Designing a minibinder for lactate utilization protein C

The surface this binder covers is a strand at the edge of a sheet, flanked by greasy side chains and rimmed with charged ones. It belongs to lactate utilization protein C from an unclassified Elusimicrobiota bacterium, and the sequence shown may be a single domain. The 79-residue minibinder pairs its first strand with that edge, with its two helices on either side.

Target sequence: MPGASAGMGGSMTSRDLGLVEKLRAAGKEIVTHAPGMTPEERRSVWLRAQASDLYFASPQAVTMDGKLVFLDAYGNRGAAVIYGPRKIVLIAGVNKLSRDEADGLRRARDIAAIANNIRLKKDNPCVKAGRCVDCSSPSRICNAVTLLWKRPLASDIEVLLVNEQLGY

Starting binder: MITKKQAKGFAKLMKEYVKEKKKKGDPPPMTIRFVFRVKGDDGDDEILIIEIKDGKVTVEEEDVDDDDDLLLKALRFAS

Predicted structure:
């Protein structure tokens, strides 16, 4: 859909890969937050992104049978992959493949979350422990887990797995 | 980096897996595309695309330049 607007969540992977820039070069208008936005501006843009016909995101895990795990601080990505966009394109490196639901949840909590804490320079207990301890830290960033068992019926979902290390 | 042989082995496993799930009336509920940059038999890079769609697994092969952006190429298959 050339020239159509697309929403985007899960900004850390997208930012690191220049995904916004690449999509804009391909003719897509991307609705997503930017550095310097106030909390109210971010809220507004995230709601617009959720209402877009096309939405891009990265999961924390993809299971062999197609289950999807997302782990959010704010919840905007989790909300959008449940309902809103007509088509959702999920992009992940093959490092996010997991055997089953339990393995996917473990990957999200014990691998992806810890890596994200380190990248964001958060000194949360999981960094020292080397595993999720379901902390009560004031600086906790692991606040919402979204697990999609099957495709929610109002959205078409496509998963692209690339054999590059993409995100955490 | 995986070899072309390893990627084709993975495609065979996915075909068997999807066939089993389809027999149980539970094929994967969305389109899944693996976009692999692999080493071919002659040492040149190739792109192998393994697509699971509507209970079917297909495999496509494409040549790749050093300049190709794998993510952009993968995104073109999504459109």
């Amino acid at each position: 859909m050339p020239g159509a607007s697309a929403g985007m969540g899960g900004s850390m992977t997208s930012r690191d890969l220049g995904l916004v820039e690449k999509l804009r070069a391909a003719g897509k208008e991307i609705v997503t937050h930017a550095p310097g936005m106030t909390p109210e501006e971010r809220r507004s843009v995230w709601l617009r992104a959720q209402a877009s016909d096309l939405y891009f995101a990265s999961p924390q895990a993809v299971t062999m049978d197609g289950k999807l795990v997302f782990l959010d601080a704010y919840g905007n990505r989790g909300a959008a992959v449940i309902y809103g966009p007509r088509k959702i394109v999920l992009i992940a490196g093959v490092n996010k493949l997991s055997r089953d639901e339990a393995d996917g949840l473990r990957r999200a909590r014990d691998i992806a979350a810890i890596a994200n804490n380190i990248r964001l320079k958060k000194d949360n207990p999981c960094v020292k422990a080397g595993r999720c301890v379901d902390c009560s830290s004031p600086s906790r960033i692991c606040n919402a887990v979204t697990l999609l068992w099957k495709r929610p019926l109002a959205s078409d979902i496509e998963v692209l797995l690339v054999n590059e290390q993409l995100g955490y | 980096m995986i070899t072309k042989k390893q990627a084709k082995g993975f495609a065979k496993l996915m075909k068997e897996y999807v066939k089993e799930k389809k027999k149980k009336g539970d094929p994967p509920p969305m389109t899944i595309r693996f976009v692999f940059r692999v080493k071919g038999d002659d040492g040149d890079d190739e792109i192998l695309i393994i697509e699971i769609k509507d209970g079917k697994v297909t495999v496509e092969e494409e040549d790749v330049d050093d300049d190709d952006d794998l993510l952009l190429k993968a995104l073109r298959f999504a459109s």

Structures and outcomes alike are computed rather than measured, so each effect on binding reflects a model's assessment of the interface. Every design is made from and compared with the template, the best design so far. Swaps are always in the binder, and target residues are marked as such.

1. If we introduce F34D in the first strand, should we expect the binder to improve? Result: No, expect a steep decline. F34 rests against target L161, whereas with aspartate the model cannot place the binder reliably. Putting a charge against a leucine, and giving up the ring's nonpolar surface, is probably costly.

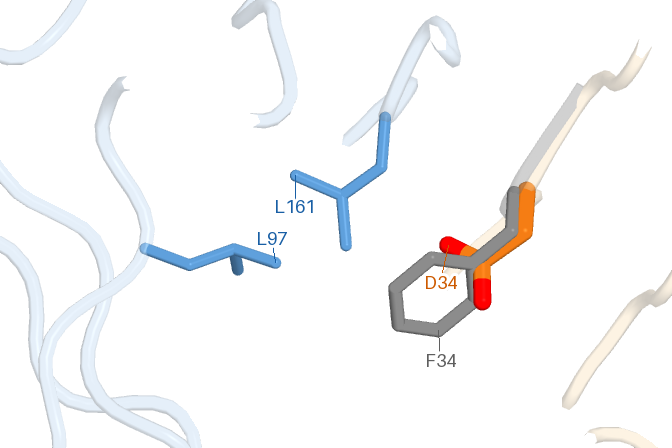
F34D beside target L97 and L161, with the old side chain gray, the new one orange and target residues blue, as in all close-ups. Only one of the repeated predictions is pictured each time, with dashes for its possible hydrogen bonds; the discussion ignores those that don't recur across predictions.

2. Is predicted binding diminished in the F34Q variant? Result: Yes, greatly. Glutamine is longer than aspartate and uncharged, yet again no dependable binding mode emerges. Charge alone therefore cannot explain both losses, and the spot beside target L161 seems to need a hydrophobic partner.

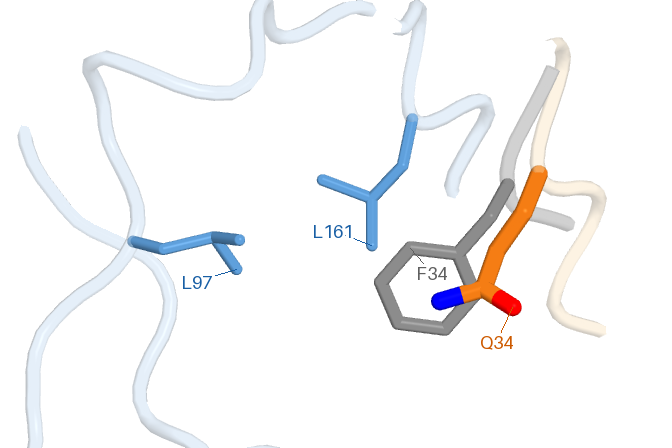
F34Q with target L97 and L161.

3. Is R37L, in the first strand, together with L75W, in the second helix, positive, negative or null for predicted affinity? Result: Strongly negative, most likely. In the template, R37 makes a backbone hydrogen bond to target N163, and L75 nestles against target F56 and I91. The variant has no convincing placement. Tryptophan may be too bulky here, but either swap could be responsible.

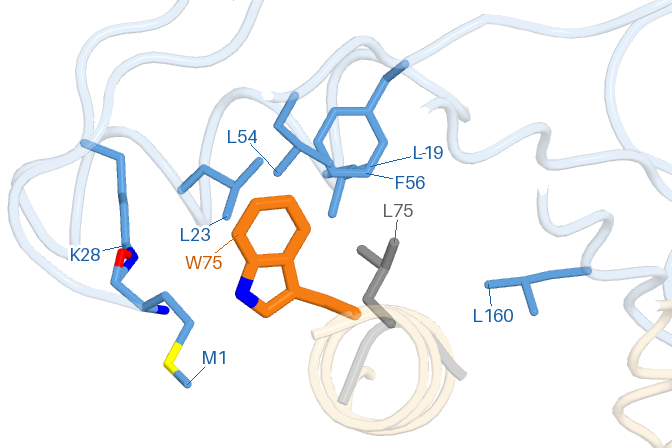
L75W among target M1, L19, L23, K28, L54, F56 and L160.

4. Is L70D, in the second helix, with A78P, near the C-terminus, harmful or helpful? Result: Harmful, by prediction. The binder shifts position. L70 lies against target V162 and E164, while D70 only grazes target R15. A78 touches target V89 and L160 and makes a backbone hydrogen bond to target K87, which P78 merely brushes. An acid near target E164 and a rigid proline are both plausible liabilities.

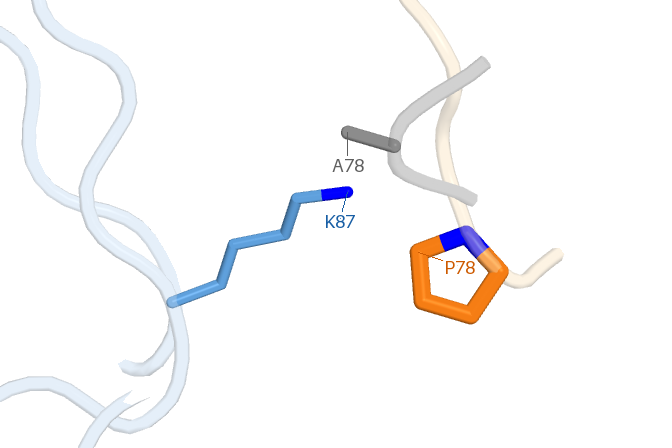
A78P near target K87, with the old binder laid onto the new pose.

5. Should we expect A74P, within the second helix, to improve the binder? Result: No, expect a sharp decline. A74 makes only glancing contact with target L160 and V162, yet the proline variant cannot be positioned with confidence. Proline lacks the amide hydrogen a helix needs, so it probably distorts the segment carrying L71 and L75.

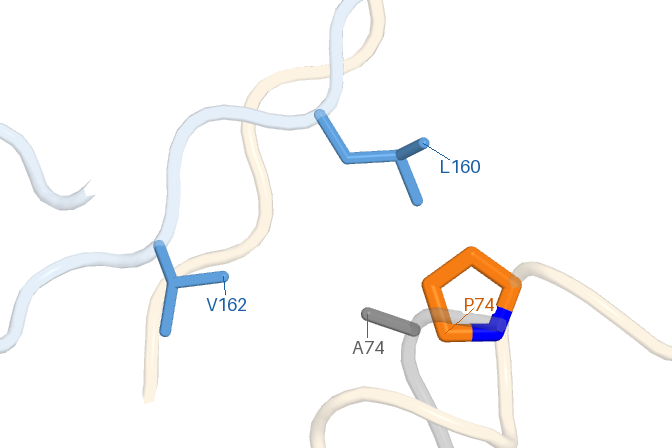
A74P with target L160 and V162.

6. Does Y17F, in the first helix, combined with R37P diminish predicted binding? Result: Yes, it does. F17 still lies against target M64 and D65 but gives up tyrosine's hydrogen bond to the backbone of the latter. P37 loses the hydrogen bond to target N163, and binder D26 loses its salt bridge to target K150. Proline suits strands poorly, though this design cannot separate the swaps.

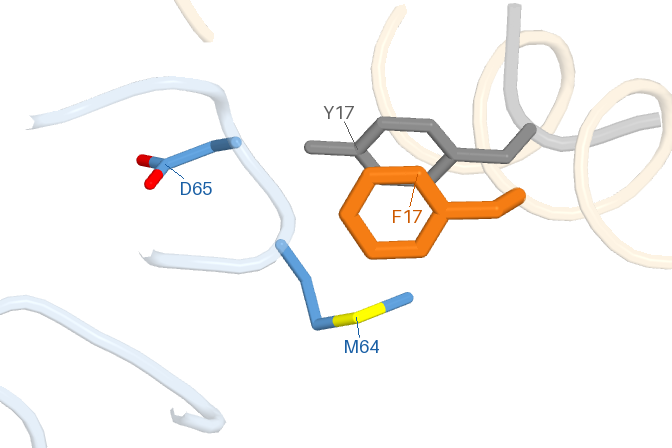
Y17F with target M64 and D65.

7. How does L70H rate for predicted affinity: positive, negative or null? Result: Negative, most likely. Leucine covers target V162 and E164, whereas histidine finds no lasting partner. As with aspartate in design 4, a more polar residue seems to leave the valine's greasy surface unused, and here the swap stands alone.

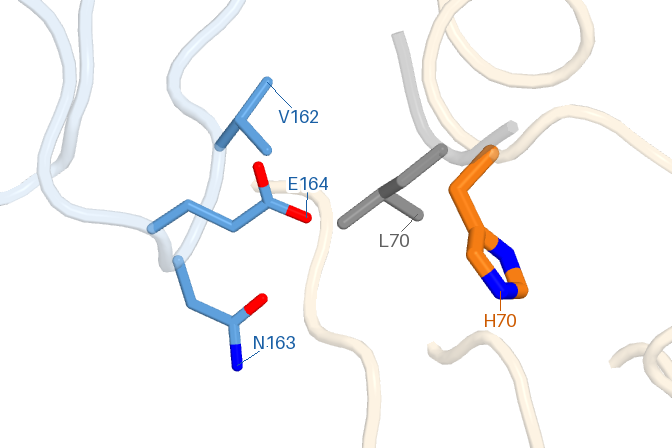
L70H with target V162, N163 and E164.

8. Is R37N harmful or helpful? Result: Harmful, the prediction suggests. N37 only skims target N163, and the backbone hydrogen bond is gone. Asparagine could make the same backbone bond, so the effect is probably indirect: arginine may hold this end of the strand in a better shape than the replacements tried.

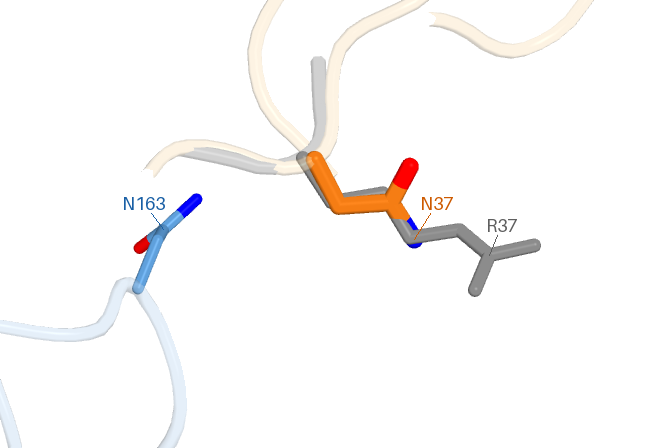
R37N next to target N163.

9. If we introduce R33H, midway along the first strand, should we expect improvement? Result: Yes, a large improvement is expected. Histidine trades arginine's salt bridge with target E158 for a hydrogen bond, while keeping the backbone pairing with target V159 and L161 and the contact with target L160. Elsewhere, binder K21 gains a salt bridge to target D65, and binder M30 reaches target V159. The compact ring may let the binder seat better than long, flexible arginine does. This design becomes the template.

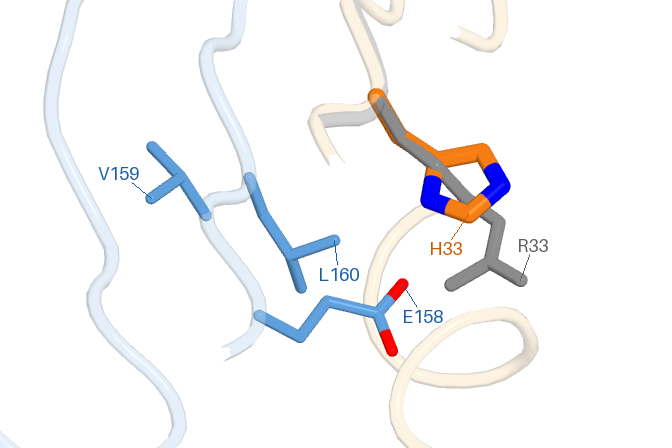
R33H with target E158, V159 and L160.

10. Is predicted binding diminished by the reversal H33R together with L70I? Result: Yes, severely. Arginine restores the salt bridge to target E158, and I70 touches target E164 just as leucine does. However, binder K21 parts from target D65, and binder F10 from target L97. Design 9 suggests that losing histidine explains much of the drop, leaving the effect of isoleucine uncertain.

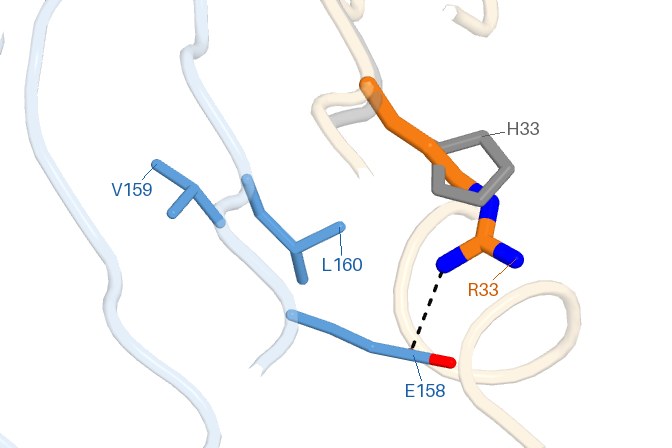
H33R with target E158, V159 and L160.

11. Are F34W and L75V together positive, negative or null for predicted affinity? Result: Very negative, most likely. W34 adds target V94 to phenylalanine's contacts with target L97 and L161. V75 settles against target F56, where leucine lightly touches a broader hydrophobic patch. Binder F10 loses target L97, and the bridge from K21 to target D65 disappears. Tryptophan may crowd its neighbors, or valine, a poor helix former, may unsettle the second helix.

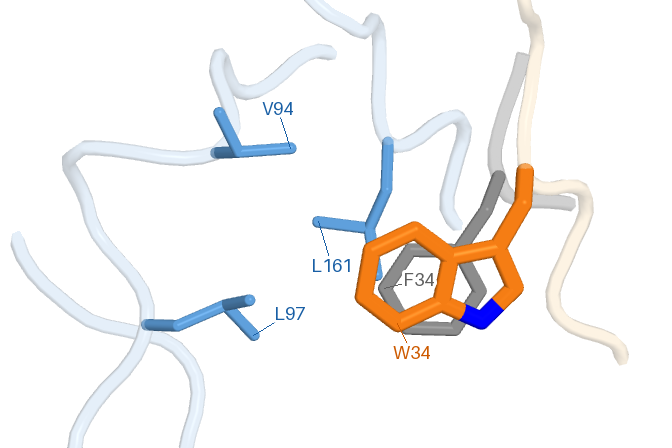
F34W with target V94, L97 and L161.

12. Is T31Y, early in the first strand, with A78V harmful or helpful? Result: Very harmful, by prediction. Y31 keeps threonine's contact with target E158 and its backbone pairing with target V159, while V78 adds target L160 to alanine's contact with target V89. Yet the salt bridges from binder K21 to target D65 and from binder D26 to target K150 both vanish. Added bulk may nudge the binder out of its seat.

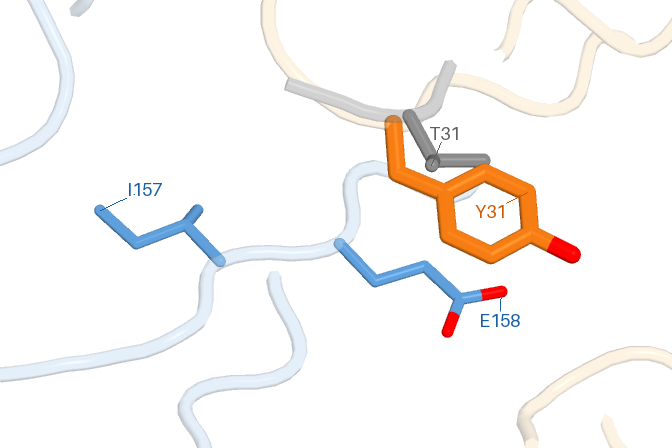
T31Y with target I157 and E158.

13. Should we expect a better binder from T31F with A78L? Result: No, expect another large decline. F31 preserves the strand pairing, and L78 reaches target E158 as well as V89, but binder K21 again loses target D65. Enlarging both positions seems unfavorable, though neither this design nor the previous one shows which position objects.

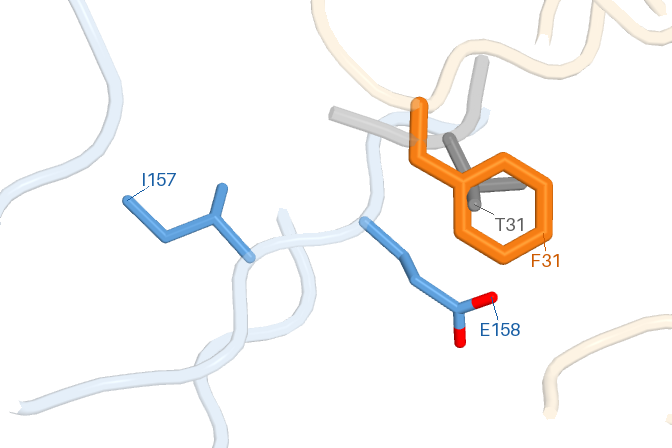
T31F with target I157 and E158.

14. Is predicted binding diminished by F36I, late in the first strand? Result: No, it is about the same. Isoleucine stays against target N163 but lets go of target V94, which suggests that the ring's extra reach is dispensable. The template keeps F36.

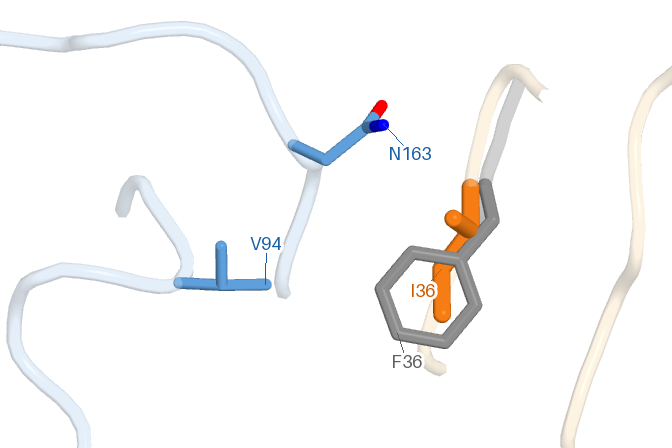
F36I with target V94 and N163.

15. How do P28I, in the loop before the first strand, and L72E, in the second helix, rate for predicted affinity? Result: Positive, most likely. Proline hardly reaches target M64 and D65, whereas isoleucine sits firmly against target D65, and binder M14 now meets target M64. E72 touches target K22 more lightly than leucine does, though its charge may suit the lysine. Either swap could supply the gain, and both enter the template.

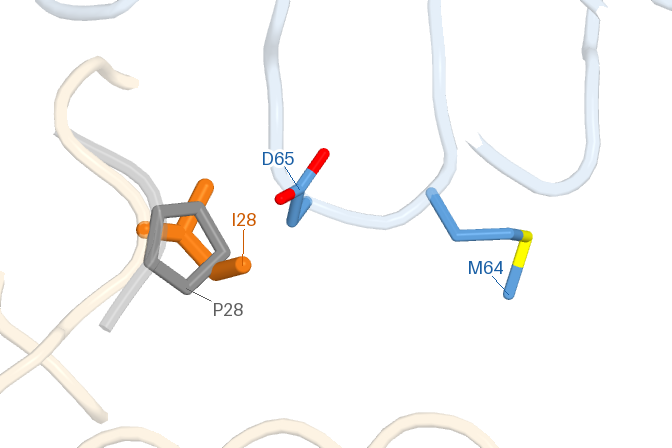
P28I with target M64 and D65.

16. Is D68V, in the loop before the second helix, with S79N, at the C-terminus, harmful or helpful? Result: Neither, by prediction. Position 68 has no persistent target contact before or after. N79 exchanges serine's backbone hydrogen bond to target K87 for a hydrogen bond to target K28, plausibly an even trade. Neither swap is kept.

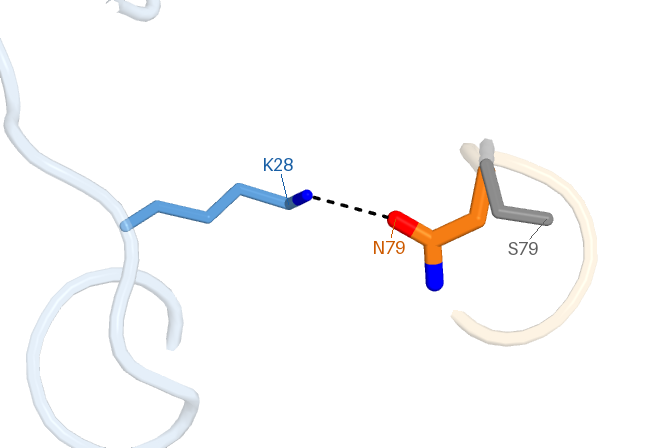
S79N near target K28.

17. If we introduce Y17F with F36L, should we expect the binder to improve? Result: Yes, improvement is expected. F17 keeps tyrosine's contacts with target M64 and D65. L36 holds target N163 but releases target V94, and binder F34 regains a contact with target L97 that lapsed in design 15. A smaller residue at 36 may give F34 room, but the similar F36I brings no gain, so the contacts leave the cause open. The result does point to R37P as the likelier problem in design 6. Both swaps are kept.

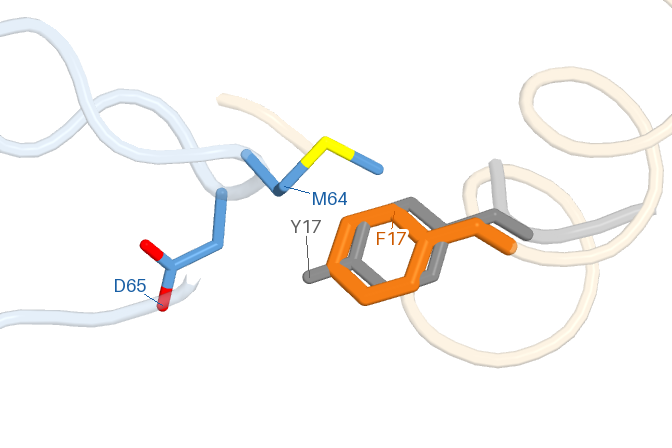
Y17F with target M64 and D65.

The best design overall is design 17, which carries Y17F, P28I, R33H, F36L and L72E. Its interface is modelled with confidence, and it is predicted to bind far better than the starting binder.

Final binder: MITKKQAKGFAKLMKEFVKEKKKKGDPIPMTIHFVLRVKGDDGDDEILIIEIKDGKVTVEEEDVDDDDDLLEKALRFAS

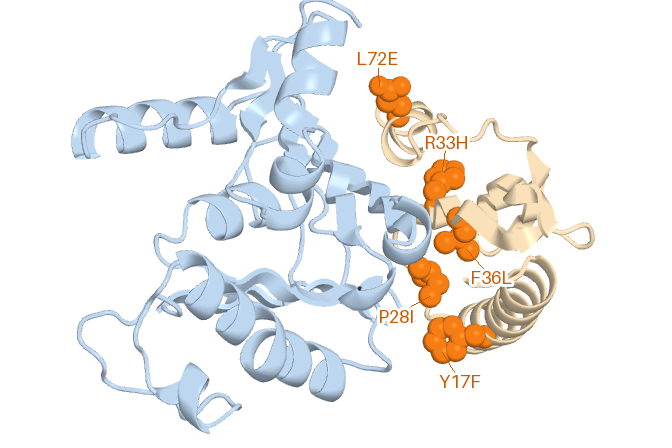
The final complex, with the target pale blue, the binder pale orange and the side chains that differ from the start as orange spheres.

For this target, the predictions favor a binder strand, positions 31 to 37, that pairs with the backbone of target V159 and L161 and extends to target N163. They prefer histidine to arginine at 33, facing target E158, and phenylalanine at 34, against target L97 and L161. Arginine is worth keeping at 37, while 36 accepts an aliphatic side chain.

Around that strand, they favor hydrophobic residues: leucines at 70, 71 and 75 for target V162, I91 and L19, and F10, M14, F17 and I28 for target L97, M64 and D65. At the rim, the best design pairs binder K21, D26 and D69 with target D65, K150 and K22, and loss of the K21 bridge repeatedly accompanies large predicted declines.

The predictions argue against polar residues at 34 or 70 and proline at 74. With less certainty, since these swaps come only in pairs, they also discourage proline at 37 or 78, enlarging 31 and 78 together, tryptophan at 34, and tryptophan or valine at 75.